Q: The target is a bacterial putative restriction endonuclease domain-containing protein.

Target sequence: MVIANSPPTLTILENGDRLDRLEFERRYTASNIKKAELIEGIVYVASPLRFTPHAEPHGRIIGWLIAYQAMTSDLKVGIEPTVRLDIDNEPQPDAVLFRLGGNAQIDEDGYITGAPELIVEIAASTVSYDLHAKKRTYERNGVKEYIVWRTLDQQIDWFVLENGQYVGLVPDAAGIIHSREFEGLRLNVTAILNGDMSVVLKTLQ

Starting minibinder: GKKEVRLALNKFVKLVVKFIRENPNATEEQLEDFRKEIYDFIDKNLPEPSEAELRKSLKALLDIVLQLMRKQ

Here is the predicted structure of the unmutated complex.
Amino acid sequence: MVIANSPPTLTILENGDRLDRLEFERRYTASNIKKAELIEGIVYVASPLRFTPHAEPHGRIIGWLIAYQAMTSDLKVGIEPTVRLDIDNEPQPDAVLFRLGGNAQIDEDGYITGAPELIVEIAASTVSYDLHAKKRTYERNGVKEYIVWRTLDQQIDWFVLENGQYVGLVPDAAGIIHSREFEGLRLNVTAILNGDMSVVLKTLQ
Amino acid sequence: GKKEVRLALNKFVKLVVKFIRENPNATEEQLEDFRKEIYDFIDKNLPEPSEAELRKSLKALLDIVLQLMRKQ
């Protein structure tokens, strides 16, 4: 047996590896990789630049969700959490919102197991991945609501699960999208796209 | 390691939400004291050189939240 859990077992985690969650997690935990995901059995290693200070859309989303959590009870916001969905899927979404006592639980090691009620992904070069493989995975796993912020297109898609299938929510006449799962969770789309966070927060009140 | 990062991010959210709930009319002094407290928390709980960009990102996020509280 090799000390430090190194070869002869190959412990490298690379884009495109086909693994189940247990082997993915073993390799990921042993690696120096900052962010990686398993979606439909395929490994995706994220760019280190996801942690840069100019990840402005991420800050806006987290600020919005934290404000909502502060106004309610029995909810949790997760920042880039590791989520154990099933044997083929362990995403690390940009943000989640979930109910204590709901479909997801957080353990003593900080893993979330189960389907958070809301997942948010911020997509630039990965839009196809977020709108196909991840969308399909979240849909099948019963994630009630899924938001994709397409930064290059300056658009936000907000899907809600109806009868096992995602359908897109549309803004009302004032340009505000209303969550179906979370009472009072509302988003002024133009405001968040433009960084007008005072309007984003007023829309929650 | 990755576990410590996960636990720190969860605690960060918990601390910020608690402050917002308990201090809806926070003074500038209270906001600055809290800012210093959370900056120290971030530095202490994410101390590794490899965590530098994460520390910057969390500090920037906190500053956004606190600025929004100032404008209530």

A: All structures and outcomes here are computed predictions, not laboratory measurements.

Q: The first candidate is V17L, in the binder's helix 1. What happens?

A: V17 rests against target I66, Q69 and A70. With leucine, the modelled interface deteriorates sharply. The binder cannot be placed reliably, so there are no new contacts to interpret. The spot may be too tight for a longer side chain.

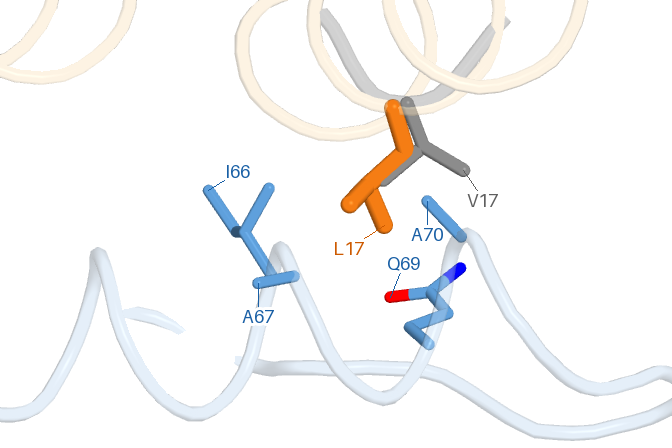
V17L is overlaid on the starting pose near target I66, Q69 and A70, with the old side chain gray, the new one orange and target residues blue. Each close-up shows one of several predicted models, with close polar atoms joined by dashes; a bond that most other predictions lack is treated as absent in the text.

Q: What about R6E/K14D, in the same helix?

A: R6 hydrogen-bonds to the target's D109 backbone and touches G110 and Y111, while K14 has no steady partner. The modelled interface improves, making this the parent, the design that further edits build on. E6 hydrogen-bonds to target T82 and forms a salt bridge with R50, and D14 pairs with target K76. Both acids find positive partners, so either could be responsible.

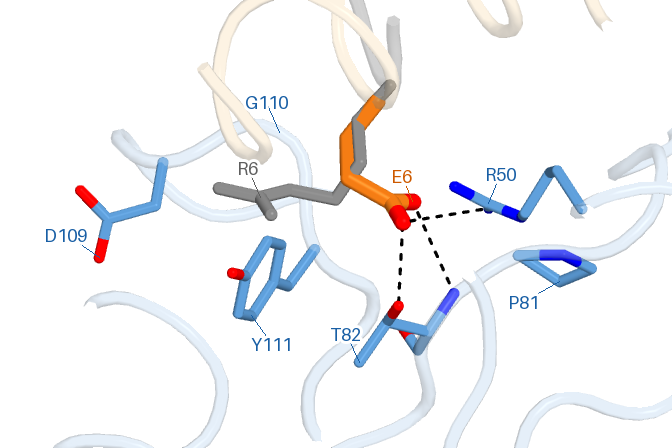
R6E is shown with target R50, T82, D109 and Y111.

Q: How does K2T/I64H fare?

A: K2, early in helix 1, hydrogen-bonds to the backbone of target Y28, S31 and I33. I64, in helix 3, lies against target G59. Here the modelled interface deteriorates. T2 only grazes target T82 and Y111, and H64 meets target M197. Losing lysine's reach or making position 64 more polar could explain it.

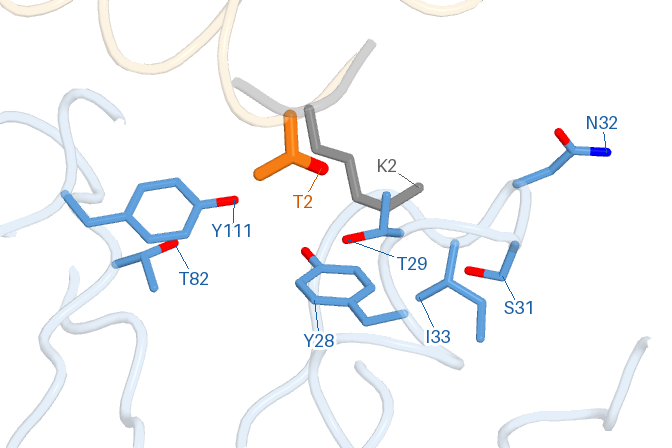
K2T appears with target Y28, S31, I33, T82 and Y111.

Q: And E6D/L68A?

A: E6 bonds with target R50 and T82, while L68, in helix 3, touches target G63 and M197. The modelled interface improves, and this candidate becomes the parent. D6 gives up the salt bridge but holds on to target T82 and Y111, and A68 sits against target M197 and L201. Shorter side chains may let the helices settle better, though neither edit can be credited alone.

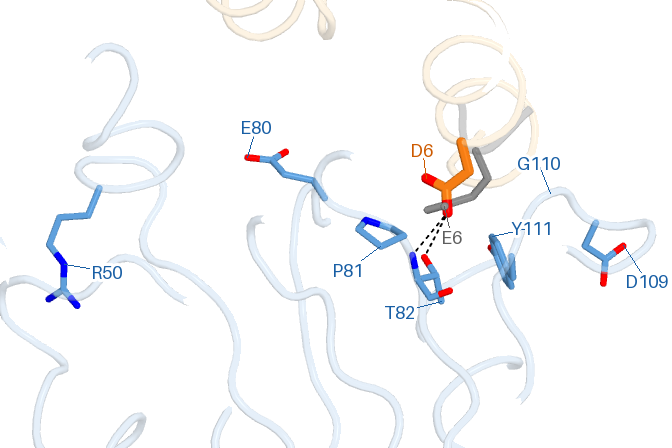
E6D is drawn beside target R50, T82 and Y111.

Q: What does R21T do?

A: R21, in helix 1, hydrogen-bonds to the backbone of target Q69, A70 and T72. The modelled interface deteriorates badly. T21 makes only faint contact with target A70. Arginine probably caps the exposed carbonyls at the end of that target helix, which threonine is too short to do.

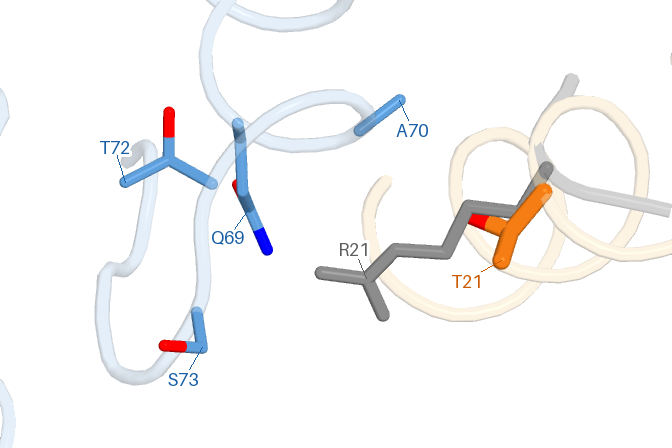
R21T is shown near target Q69, A70 and T72.

Q: And R21H/S50E?

A: R21 makes those same bonds, and S50, in a binder loop, hydrogen-bonds through its backbone to target K34. Again the modelled interface deteriorates sharply. H21 just brushes target A70, and E50 leans on K34 without the hydrogen bond. S50E may contribute, but both replacements at position 21 suggest a need for arginine's length and multiple hydrogen-bond donors.

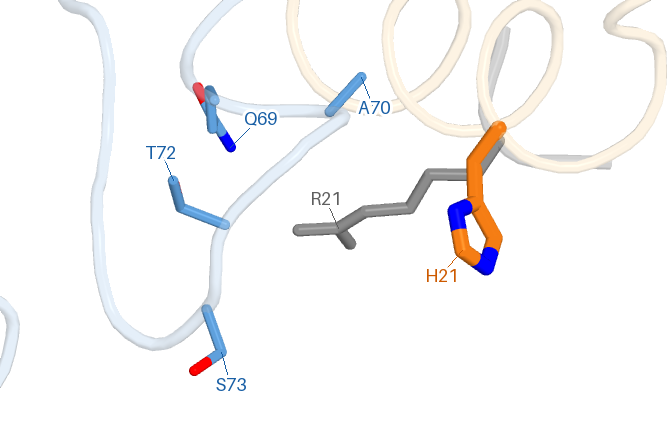
R21H appears beside target Q69, A70 and T72.

Q: What comes of A60I, in helix 3?

A: A60 has no lasting contact with the target. With isoleucine the modelled interface improves, and the edit joins the parent. I60 lies across target A55, E56 and G59, while binder E53 gains contacts with target F51, P53 and the H54 backbone. The larger hydrophobic side chain probably fills space that alanine leaves open against the target helix.

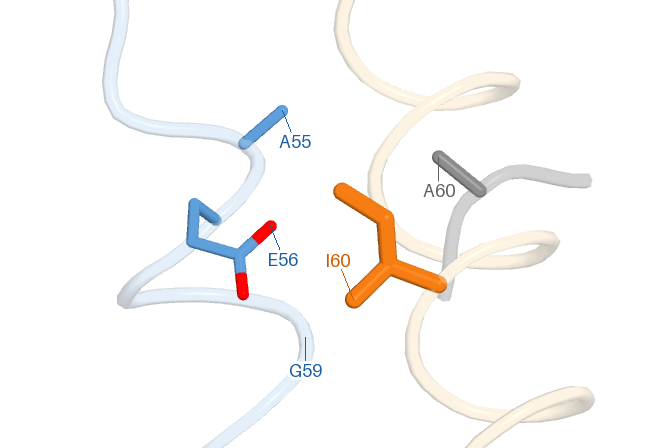
A60I is drawn with target A55, E56 and G59.

Q: How does I60H compare?

A: I60 covers target A55, E56 and G59, and with histidine there the modelled interface deteriorates. H60 touches A55 and hydrogen-bonds to E56 but loses G59, and binder E53 loses its bonds to the target backbone. One polar bond seems a poor exchange for isoleucine's fit.

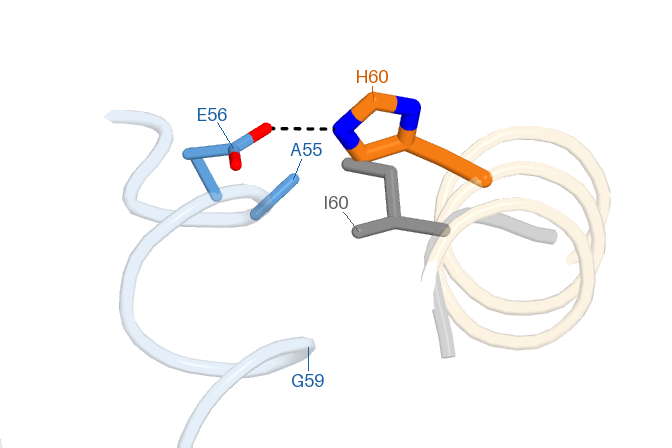
I60H is shown against target A55, E56 and G59.

Q: What about S50T/L61R?

A: S50 only skims target K34 in this parent, while L61, in helix 3, rests on target G59 and I62. The modelled interface deteriorates. That is despite T50 bonding through its backbone to K34, and R61 gaining a hydrogen bond to target H58 and a salt bridge with E80. Binder E53 again loses its hydrogen bonds, so the bulky arginine may shift helix 3, though the two edits are not separated.

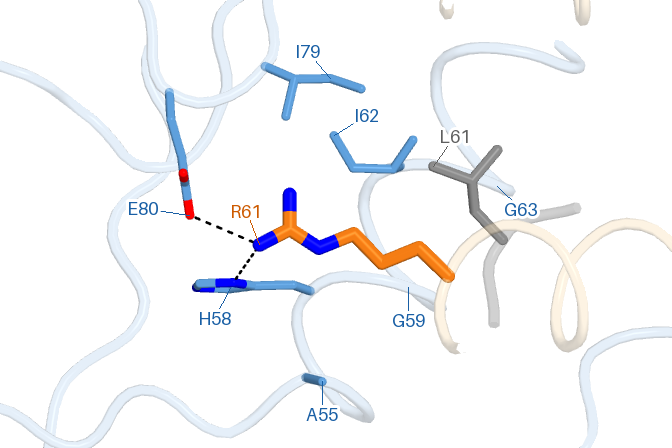
L61R appears among target H58, G59, I62 and E80.

Q: And L61A alone?

A: L61 contacts target G59 and I62. With alanine, the modelled interface is essentially unchanged, and the parent stays. A61 reaches the same two residues, suggesting that leucine's full bulk is unnecessary.

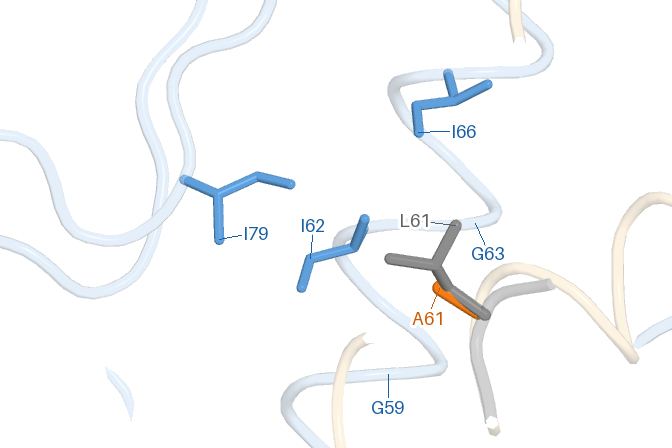
L61A is drawn near target G59, I62 and I66.

Q: What happens with E53L/L61S?

A: E53, in helix 3, touches target F51, P53 and A55 and bonds to the H54 and A55 backbone. L61 sits on target G59 and I62. The modelled interface holds about level, and neither edit is kept. S61 retains both neighbours, while L53 keeps only F51. New contacts elsewhere, including binder F12 against target I66, may offset the lost bonds.

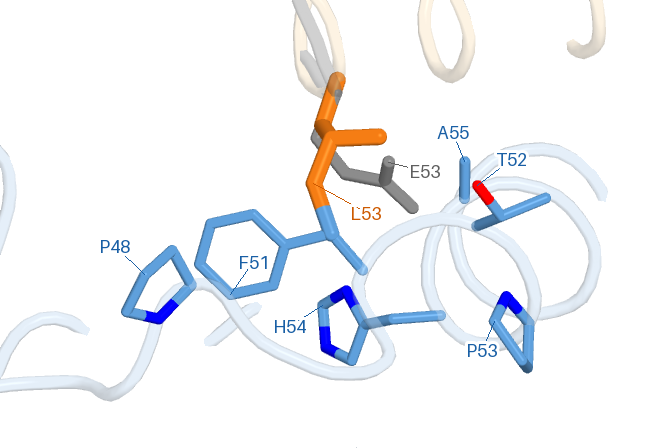
E53L is shown with target F51, P53, H54 and A55.

Q: Back in helix 1, what does D6R/N10L do?

A: D6 bonds to target T82 and touches Y111, and N10 hydrogen-bonds to target K76 and G110. There is little change in the modelled interface, so the parent stands. R6 bonds to the target's D109 backbone, L10 meets target I106, and binder K2 moves from target E80 back to Y28, S31 and I33. This region appears to allow two comparable bonding arrangements.

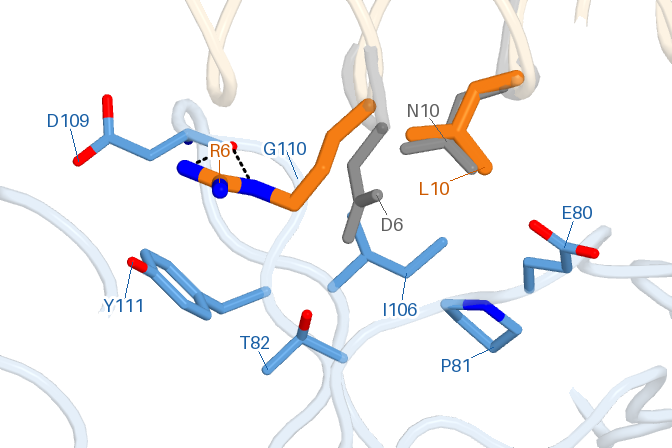
D6R/N10L appears with target T82, I106, D109 and Y111.

Q: How does L9W/I60H turn out?

A: L9, in helix 1, lies against target I79, and I60 spans target A55, E56 and G59. The modelled interface deteriorates steeply. W9 still meets I79 and H60 holds only E56, while binder L7 and N10 lose target G110. The drop exceeds that of I60H alone, so tryptophan's bulk probably adds harm by displacing helix 1.

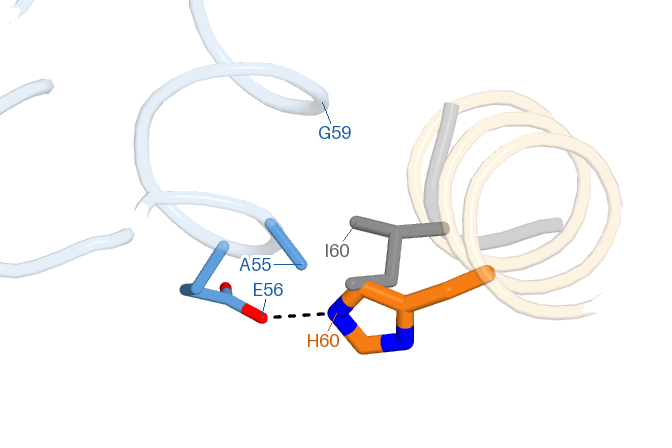
I60H is drawn beside target A55, E56 and G59.

Q: And D6R/N10Y?

A: In the parent, D6 engages target T82 and Y111, and N10 engages target K76 and G110. The modelled interface stays about the same, leaving the parent in place. Binder R6 and K2 bond as they do in D6R/N10L, while Y10 touches target I106 and bonds to the G110 backbone. Position 10 seems to have room for a ring, with no evident net benefit.

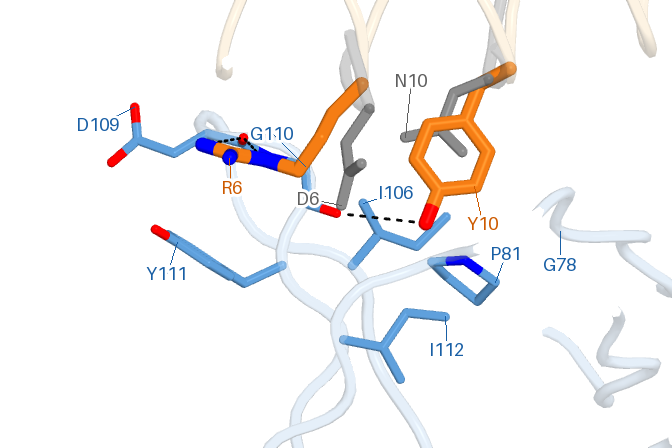
D6R/N10Y is shown with target I106, D109, G110 and Y111.

Q: What about K2W/I60H?

A: K2 bonds to the target's E80 backbone and touches Q92, while I60 rests on target A55, E56 and G59. The modelled interface deteriorates by a wide margin. W2 lies against target Y28, T29 and Y111 without a hydrogen bond, and H60 keeps only E56. Since I60H alone costs less, tryptophan is likely a poor substitute for lysine's flexible, charged side chain.

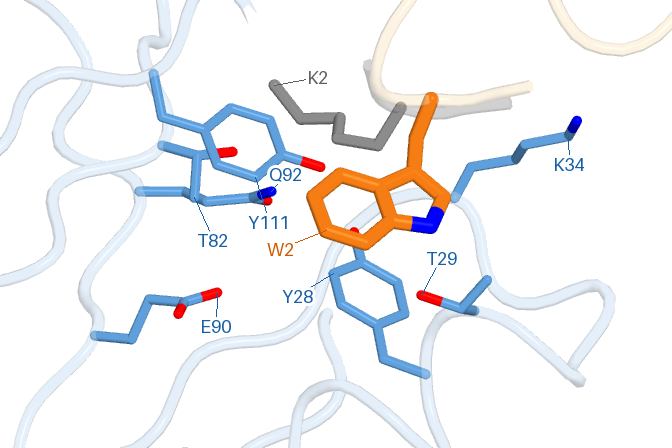
K2W appears among target Y28, T29, Q92 and Y111.

Q: Which design ranks highest overall?

A: The A60I candidate, which carries R6D/K14D/A60I/L68A relative to the start. Its modelled interface improves greatly on the starting one and is predicted with confidence.

Final sequence: GKKEVDLALNKFVDLVVKFIRENPNATEEQLEDFRKEIYDFIDKNLPEPSEAELRKSLKILLDIVLQAMRKQ

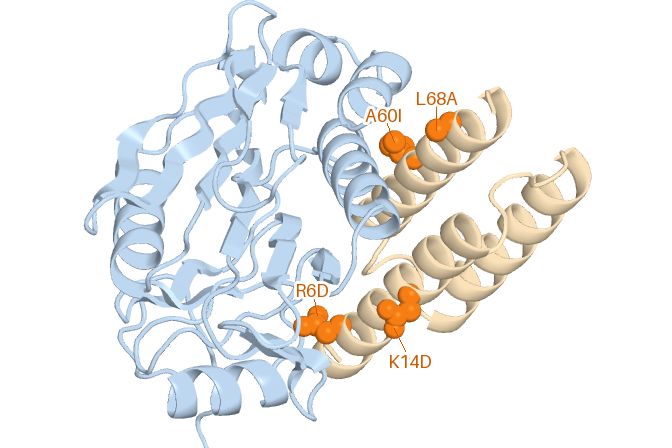
The whole complex is shown with the target pale blue, the binder pale orange and the side chains that differ from the start as orange spheres.

Q: What does this target want from a binder?

A: In helix 1, the predictions favor arginine at 21 for the target backbone around A70, compact valine at 17 and lysine at 2. They also favor acids at 6 and 14, facing target T82 and K76, although those arrive together, and arginine at 6 does about as well alongside leucine or tyrosine at 10.

In helix 3, they favor isoleucine at 60 against target A55, E56 and G59. Small side chains suffice at 61, and alanine at 68 belongs to a favorable pair of edits.

They argue against leucine at 17, shorter residues at 21, histidine at 60 and probably tryptophan at 2 or 9. Threonine at 2, arginine at 61 and histidine at 64 are also suspect, though each appears only with another edit.